The starting design is a 73-residue minibinder that lays two helices against the chi subunit of DNA polymerase III from a Pseudomonadota bacterium.

Target sequence: MAQVRFFILKATGGMARLRQACALTEEAYLAGGRVLVWLDDAHQLEVFDQLLWTFSDRAFVPHERLAADPAGAEAPVQLHDGAALDARILDAGFDTLVNLHTAPAAEALRFGKVIEVIDGDPAVREAGRTRFRFYREAGASPEHIEVTADG

Starting binder: LKKMSEKEIDAEKAKVQEAIDAIQKPVAAAILKEAGGDYKLLKKLGFAAWKVFDPIHKAVNEYFDKKYELARQ

Folding the sequences together gives this model.
């Protein structure tokens, strides 16, 4: 069963959430993972793409926008803004999903690791509770990890 | 001959990663400076740098994956 972790932040406004997602994406990449980052739309993808190049002093979380044929993807981090995780994506060899997509999807549990990042924004928290219940009802045992402001 | 514990392997891997970081960080700083806020240039230079560093990370991970495999026997 997929390892599902919810990283919970108090901050609002969205940027701290994206920075945390970048840090977790970097950690997964450095550990040898192949990471799919799933976003709601092209705007959020563009913001995340730019932030991922600049958020750390390494500037080397190699990533690209997921092409129509995911089997050709070379970078170990791929950014996806589509409405679904289709069969070609699920068969492309990603082991980690960094999920910033609002709507729940059963396909998320096809990844070995699912990383969720939730902040203090009420809409984000409500959508996160929906995904948490969805994962638990599907038989996963999601963890909560509180991210401290100092930490 | 001596079998390393997972904690000892963790420590060795961290030292190797620190050495890689010492090379990558100055390159990242140079790329950020050269791009000067031009996102398209930043992406192009970053992708070029990745082609140099990614094989190094893969080789390091592959090496240590074998050590972890042996430690777990």
């Amino acid at each position: 069963m997929a390892q599902v972790r919810f990283f919970i932040l108090k901050a609002t406004g969205g940027m701290a959430r994206l920075r945390q997602a970048c840090a977790l994406t970097e950690e997964a990449y450095l550990a040898g993972g192949r990471v799919l980052v799933w976003l709601d739309d092209a705007h959020q993808l563009e913001v995340f793409d730019q932030l991922l190049w600049t958020f750390s002093d390494r500037a080397f979380v190699p990533h690209e926008r997921l092409a129509a044929d995911p089997a050709g993807a070379e970078a170990p981090v791929q950014l996806h803004d589509g409405a679904a995780l289709d069969a070609r994506i699920l068969d492309a060899g990603f082991d980690t999903l960094v999920n910033l997509h609002t709507a729940p999807a059963a396909e998320a549990l096809r990844f070995g690791k699912v990383i969720e990042v939730i902040d203090g924004d009420p809409a984000v928290r409500e959508a996160g509770r929906t995904r948490f219940r969805f994962y638990r009802e599907a038989g996963a045992s999601p963890e909560h990890i509180e991210v401290t402001a100092d930490g | 001959l001596k079998k390393m514990s997972e904690k000892e392997i963790d420590a060795e891997k961290a030292k190797v990663q620190e050495a890689i970081d010492a090379i990558q960080k100055p390159v990242a700083a140079a790329i950020l400076k050269e791009a000067g806020g031009d996102y398209k240039l930043l992406k192009k230079l970053g992708f070029a740098a990745w082609k140099v560093f990614d094989p190094i990370h893969k080789a390091v991970n592959e090496y240590f994956d074998k050590k972890y495999e042996l430690a777990r026997q």

The binder's first helix runs along a target loop bearing Arg58 and Phe60. Its second helix reaches from the target's Asp49, Gln50 and Trp53 across to Tyr29 and Leu30. Every structure and binding effect described here is computed, not measured. Each step changes the current lead, the best design up to that point.

## Step 1: Q24V and L42P

Carrying Q24V and L42P, the binder is probably weaker than the starting design. Its Gln24 originally rests on target Phe60, and its Leu42 on target Trp53. The variant has no reliable modelled pose, so new contacts cannot be read. Proline may disrupt the second helix, though valine could also contribute.

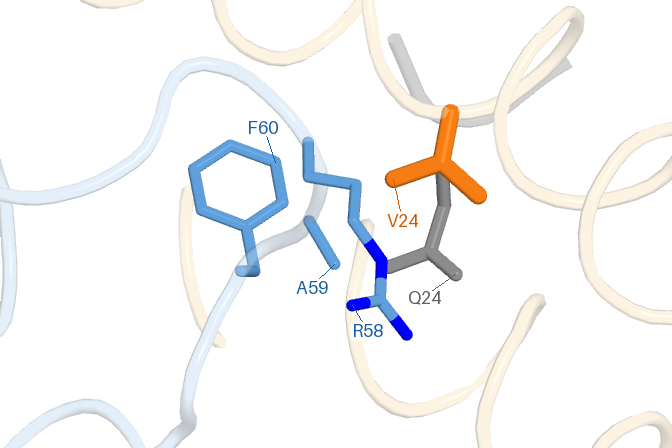
Q24V beside target Arg58, Ala59 and Phe60, with the old side chain gray, the new one orange and target residues blue. These views use one predicted model apiece and draw its polar contacts as dashes; only those that persist from model to model count as bonds in the text.

## Step 2: Y39K and K67L

In the Y39K and K67L variant, the predicted hold is about the same, and the lead stands. Binder Tyr39 hydrogen-bonds to target Asp49 and packs against Asp49, Gln50 and Trp53. Lysine trades all that for a salt bridge to target Glu46, perhaps an even exchange. Binder position 67 makes no lasting contact either way.

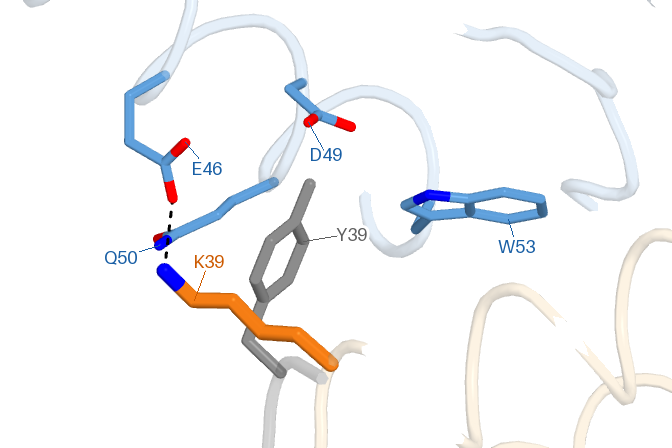
Y39K with target Glu46, Asp49, Gln50 and Trp53.

## Step 3: A28L and D54S

A28L with D54S signals a possible loss of affinity. Binder Ala28 sits against target Arg58, Ala59 and Phe60, while binder Asp54 hydrogen-bonds to target Tyr29. The variant cannot be placed with confidence. Branched leucine may fit the loop poorly, or serine may be too short to reach the tyrosine.

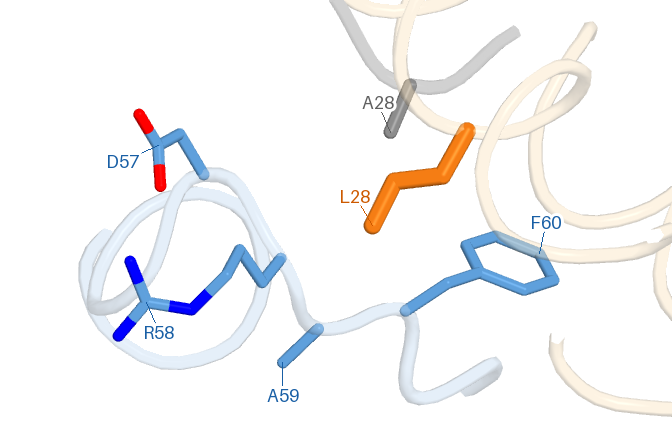
A28L beside the target loop from Asp57 to Phe60.

## Step 4: D21E and A28K

With D21E and A28K, the binder is predicted to be far stronger, and it becomes the current lead. Where alanine only packed, Lys28 hydrogen-bonds to the backbone of target Trp53, Ser56 and Ala59 and lies along Asp57, Arg58 and Phe60. Binder Gln24 also gains a bond to the target's Arg58 backbone.

Binder Glu21 still touches Arg58, but loses aspartate's salt bridge to it and nears the like-charged target Glu26. That makes lysine the likelier source of the gain, since its slender chain can deliver an amine to backbone carbonyls, although neither substitution is tested alone.

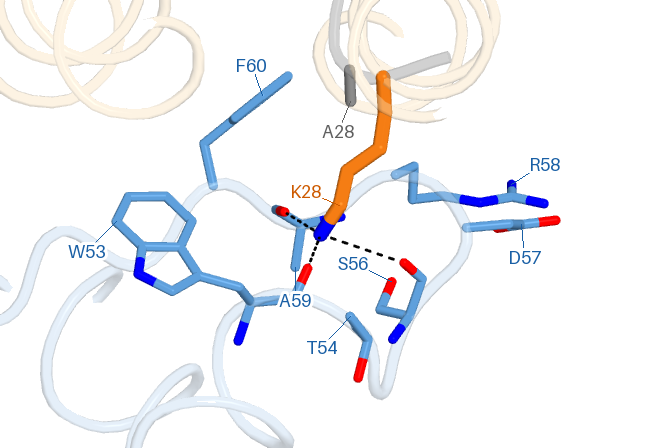
A28K with target Trp53, Thr54 and Ser56 through Phe60.

## Step 5: Q24A and L32V

The Q24A and L32V variant has a weaker modelled grip than the current lead. Binder Ala24 still packs against target Arg58 and Phe60, but the Arg58 backbone bond goes with glutamine's amide, a plausible cost. Binder Val32 loses leucine's faint contact with target Thr54, and binder Leu42 leaves target Trp53.

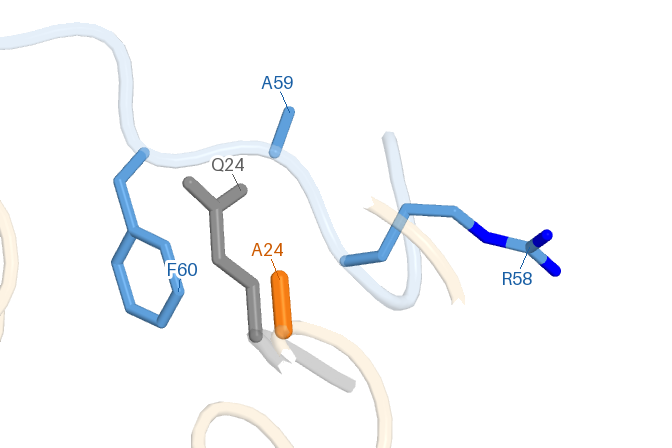
Q24A with target Arg58, Ala59 and Phe60.

## Step 6: I9V and A49G

I9V with A49G points to a possible affinity gain, and both are carried forward. Binder position 9 has no steady target contact before or after. Binder Gly49 only grazes target Phe60, where alanine packed against it. Binder Asp54 now meets target Pro62, while binder Lys43 and Phe47 leave target Trp53. Removing a methyl group may let the helix settle differently, but the contacts offer no clear explanation.

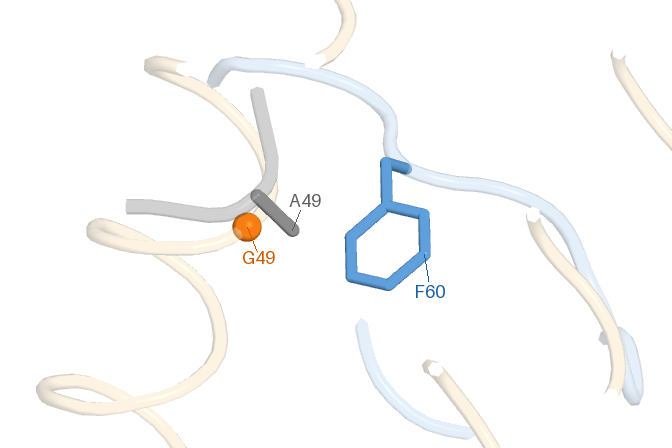
A49G next to target Phe60.

## Step 7: Q24L and Y39S

Bearing Q24L and Y39S, the binder is probably much weaker than the current lead. Binder Leu24 keeps target Phe60 but loses both the packing and the backbone bond at Arg58. Binder Ser39 gives up tyrosine's contacts with target Asp49, Gln50 and Trp53. Each helix sheds a polar anchor, which new packing by binder Phe47 on target His63 and Ala75 apparently cannot offset.

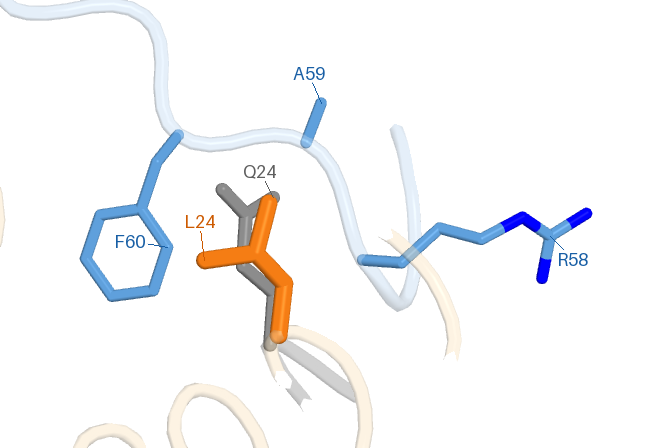
Q24L with target Arg58, Ala59 and Phe60.

## Step 8: K43M and H57V

In the K43M and H57V variant, the computed hold is far weaker. Binder Met43 packs against target Trp53 but cannot keep lysine's salt bridge to target Asp49. Binder Val57 touches target Leu30, as histidine did. Elsewhere, binder Glu21 gains a salt bridge to target Arg58, while binder Gln24 loses its backbone bond there. The lost polar contacts may outweigh the gains.

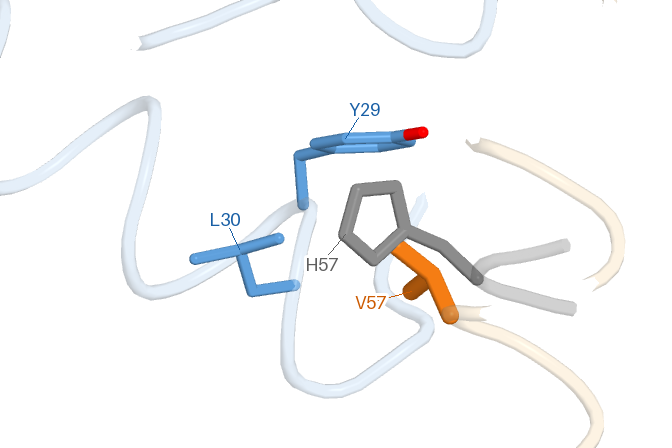
H57V with target Tyr29 and Leu30.

## Step 9: Y39M and D54N

Y39M with D54N suggests a possible drop in affinity. Binder Met39 retains target Gln50, but not tyrosine's bond to Asp49 or its packing on Trp53. Binder Asn54 still hydrogen-bonds to target Tyr29, yet no longer packs against it or Pro62. A neutral amide may also be a poorer partner than a carboxylate for the tyrosine hydroxyl.

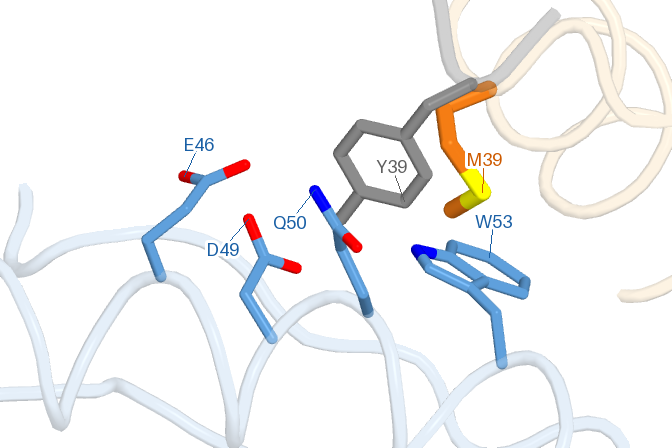
Y39M with target Glu46, Asp49, Gln50 and Trp53.

## Step 10: G46N and K67A

Carrying G46N and K67A, the binder is probably stronger, and it takes over as the current lead. Binder Gly46 only brushed target Trp53 and Phe60, whereas asparagine packs against Trp53, plausibly filling a gap. Binder position 67 stays out of contact, though alanine could steady the helix. The predicted gain comes despite lost hydrogen bonds from binder Lys28 to the target's Ser56 backbone and from binder Tyr39 to target Asp49.

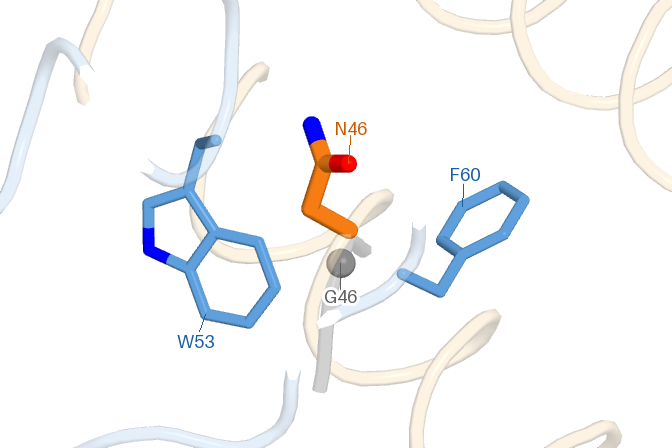
G46N with target Trp53 and Phe60.

## Step 11: Q17M and L42K

With Q17M and L42K, the modelled grip is much weaker. Binder Gln17 hydrogen-bonds to the backbone of target Leu30, and methionine can only pack against that residue. Binder position 42 skims target Thr54 as either leucine or lysine. The lost bond is the visible cost, but lysine might also unsettle the binder's own fold.

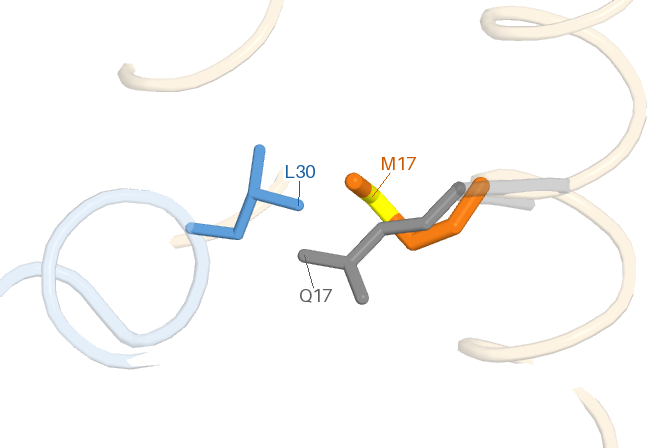
Q17M next to target Leu30.

## Step 12: K43W and G49M

K43W with G49M raises the prospect of a large affinity loss. Binder Trp43 replaces the salt bridge to target Asp49 with a hydrogen bond and packs against target Trp53. Binder Met49 presses on target Phe60, which glycine scarcely touched, and binder Asp54 leaves target Pro62. The missing charge, the added bulk or both could be responsible.

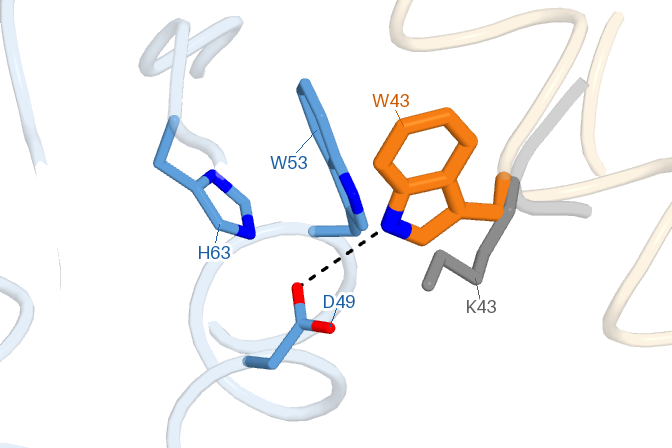
K43W with target Asp49, Trp53 and His63.

## Step 13: G49A and H57N

With G49A and H57N, the binder is expected to be far weaker than the current lead. Binder Ala49 restores packing on target Phe60. Binder Asn57 adds a backbone bond to target Leu30 but loses histidine's contact with Tyr29. Binder Gln17 and Gln24 lose their bonds to the target backbone, and binder Lys43 its salt bridge, suggesting a shift across the whole interface.

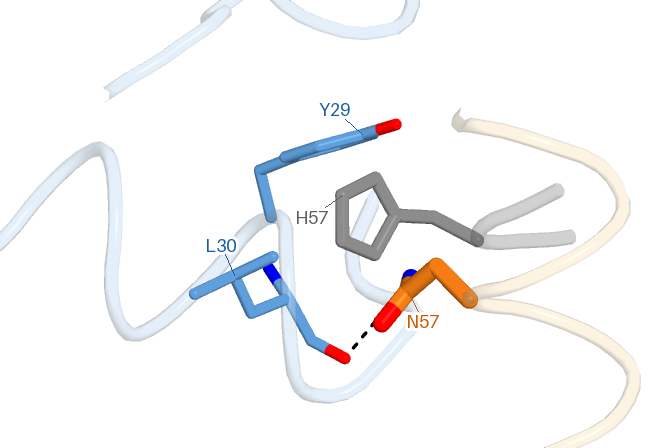
H57N with target Tyr29 and Leu30.

## Step 14: Y39W and K51E

The Y39W and K51E variant has a weaker predicted hold. Binder Trp39 adds target Trp53 to tyrosine's contact with Gln50. Binder Lys51, however, formed a salt bridge with target Glu74, which glutamate cannot do and would tend to repel. Binder Trp50 also leaves Glu74, so the charge reversal is the likelier cause.

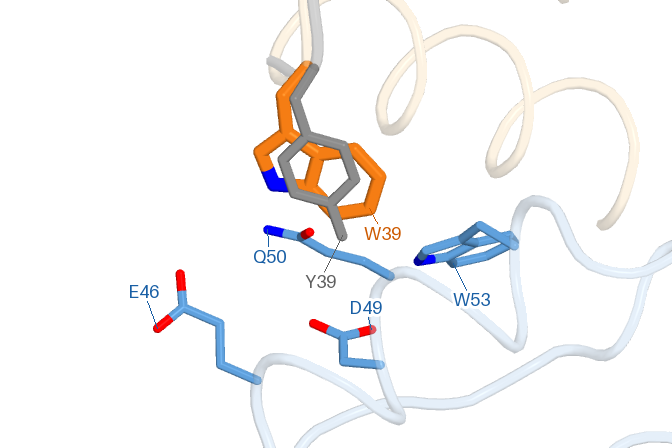
Y39W with target Glu46, Asp49, Gln50 and Trp53.

## Step 15: V27Y and N46W

V27Y with N46W signals a possible steep fall in affinity. Both larger rings keep the existing partners: target Phe60 for binder position 27, and target Trp53 for position 46. Binder Gln24 stops packing against target Arg58, while binder Lys28 regains its backbone bond to target Ser56. These contacts do not explain so large a change, though crowding is plausible.

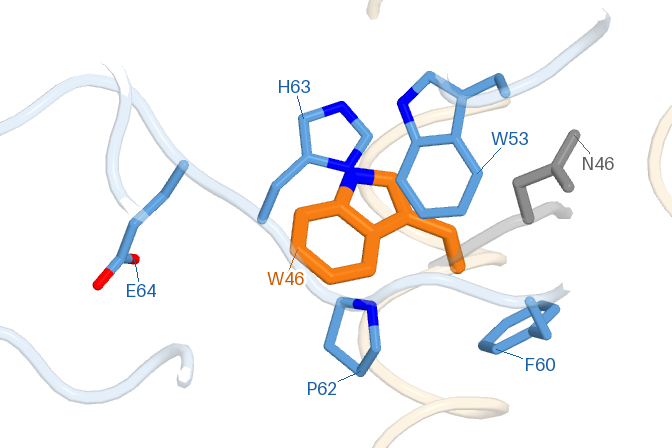
N46W with target Trp53, Phe60, Pro62, His63 and Glu64.

## Step 16: Q24E and K51W

Carrying Q24E and K51W, the binder is probably much weaker than the current lead. Binder Glu24 forms a salt bridge with target Arg58 but loses the backbone bond, as a carboxylate cannot donate hydrogen. Binder Trp51 forfeits the salt bridge to target Glu74, and binder Trp50 loses that neighbour too. New charge pairing at Arg58, which binder Glu21 joins, seems poor compensation.

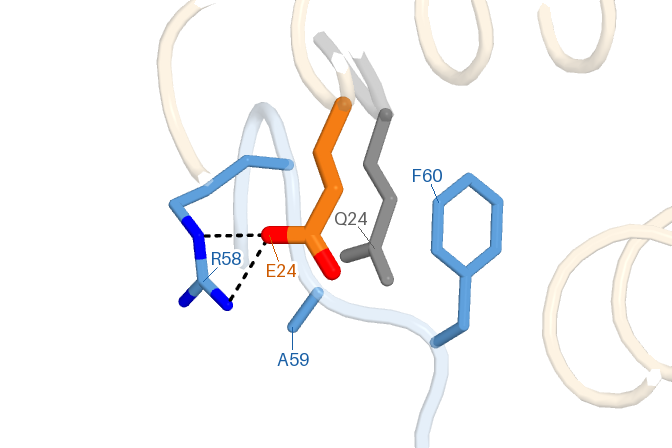
Q24E with target Arg58, Ala59 and Phe60.

## What this target wants

The best design is the lead from step 10, carrying I9V, D21E, A28K, G46N, A49G and K67A. It has a confidently modelled interface and is predicted to bind far better than the start.

Final binder: LKKMSEKEVDAEKAKVQEAIEAIQKPVKAAILKEAGGDYKLLKKLNFAGWKVFDPIHKAVNEYFDKAYELARQ

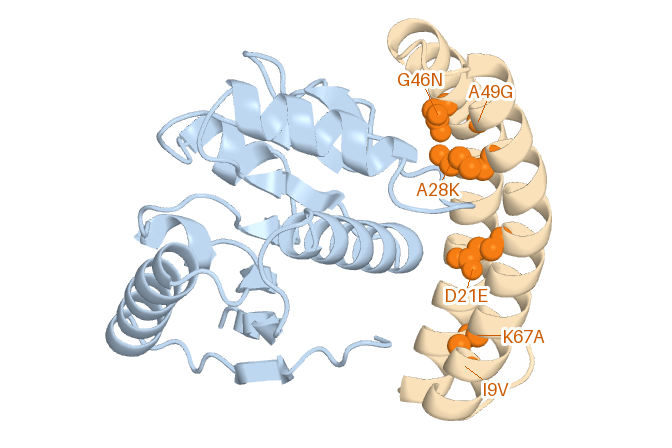
The final complex, with the target pale blue, the binder pale orange and side chains that differ from the start as orange spheres.

Substitutions came in pairs, so preferences at single positions remain inferences. Above all, the predictions favor hydrogen bonds to the target's backbone. Binder Lys28 reaches the backbone of Trp53 and Ala59, Gln24 that of Arg58, and Gln17 and Asn61 that of Leu30. They also favor positive charges at binder positions 43 and 51, facing target Asp49 and Glu74.

For packing, the final model surrounds target Phe60 with binder Val27, Ile31 and Phe53, and sets binder Trp50 against target Pro62, Glu74 and Ala75. Binder Asp54 and His57 hold target Tyr29. Small side chains are favored at binder positions 46 and 49, with asparagine against target Trp53 and glycine beside Phe60. Binder position 39 appears to accept tyrosine or lysine.

The predictions argue against replacing these polar anchors with hydrophobic side chains, adding bulk beside target Trp53 and Phe60, putting an acid opposite target Glu74, or placing proline within a helix.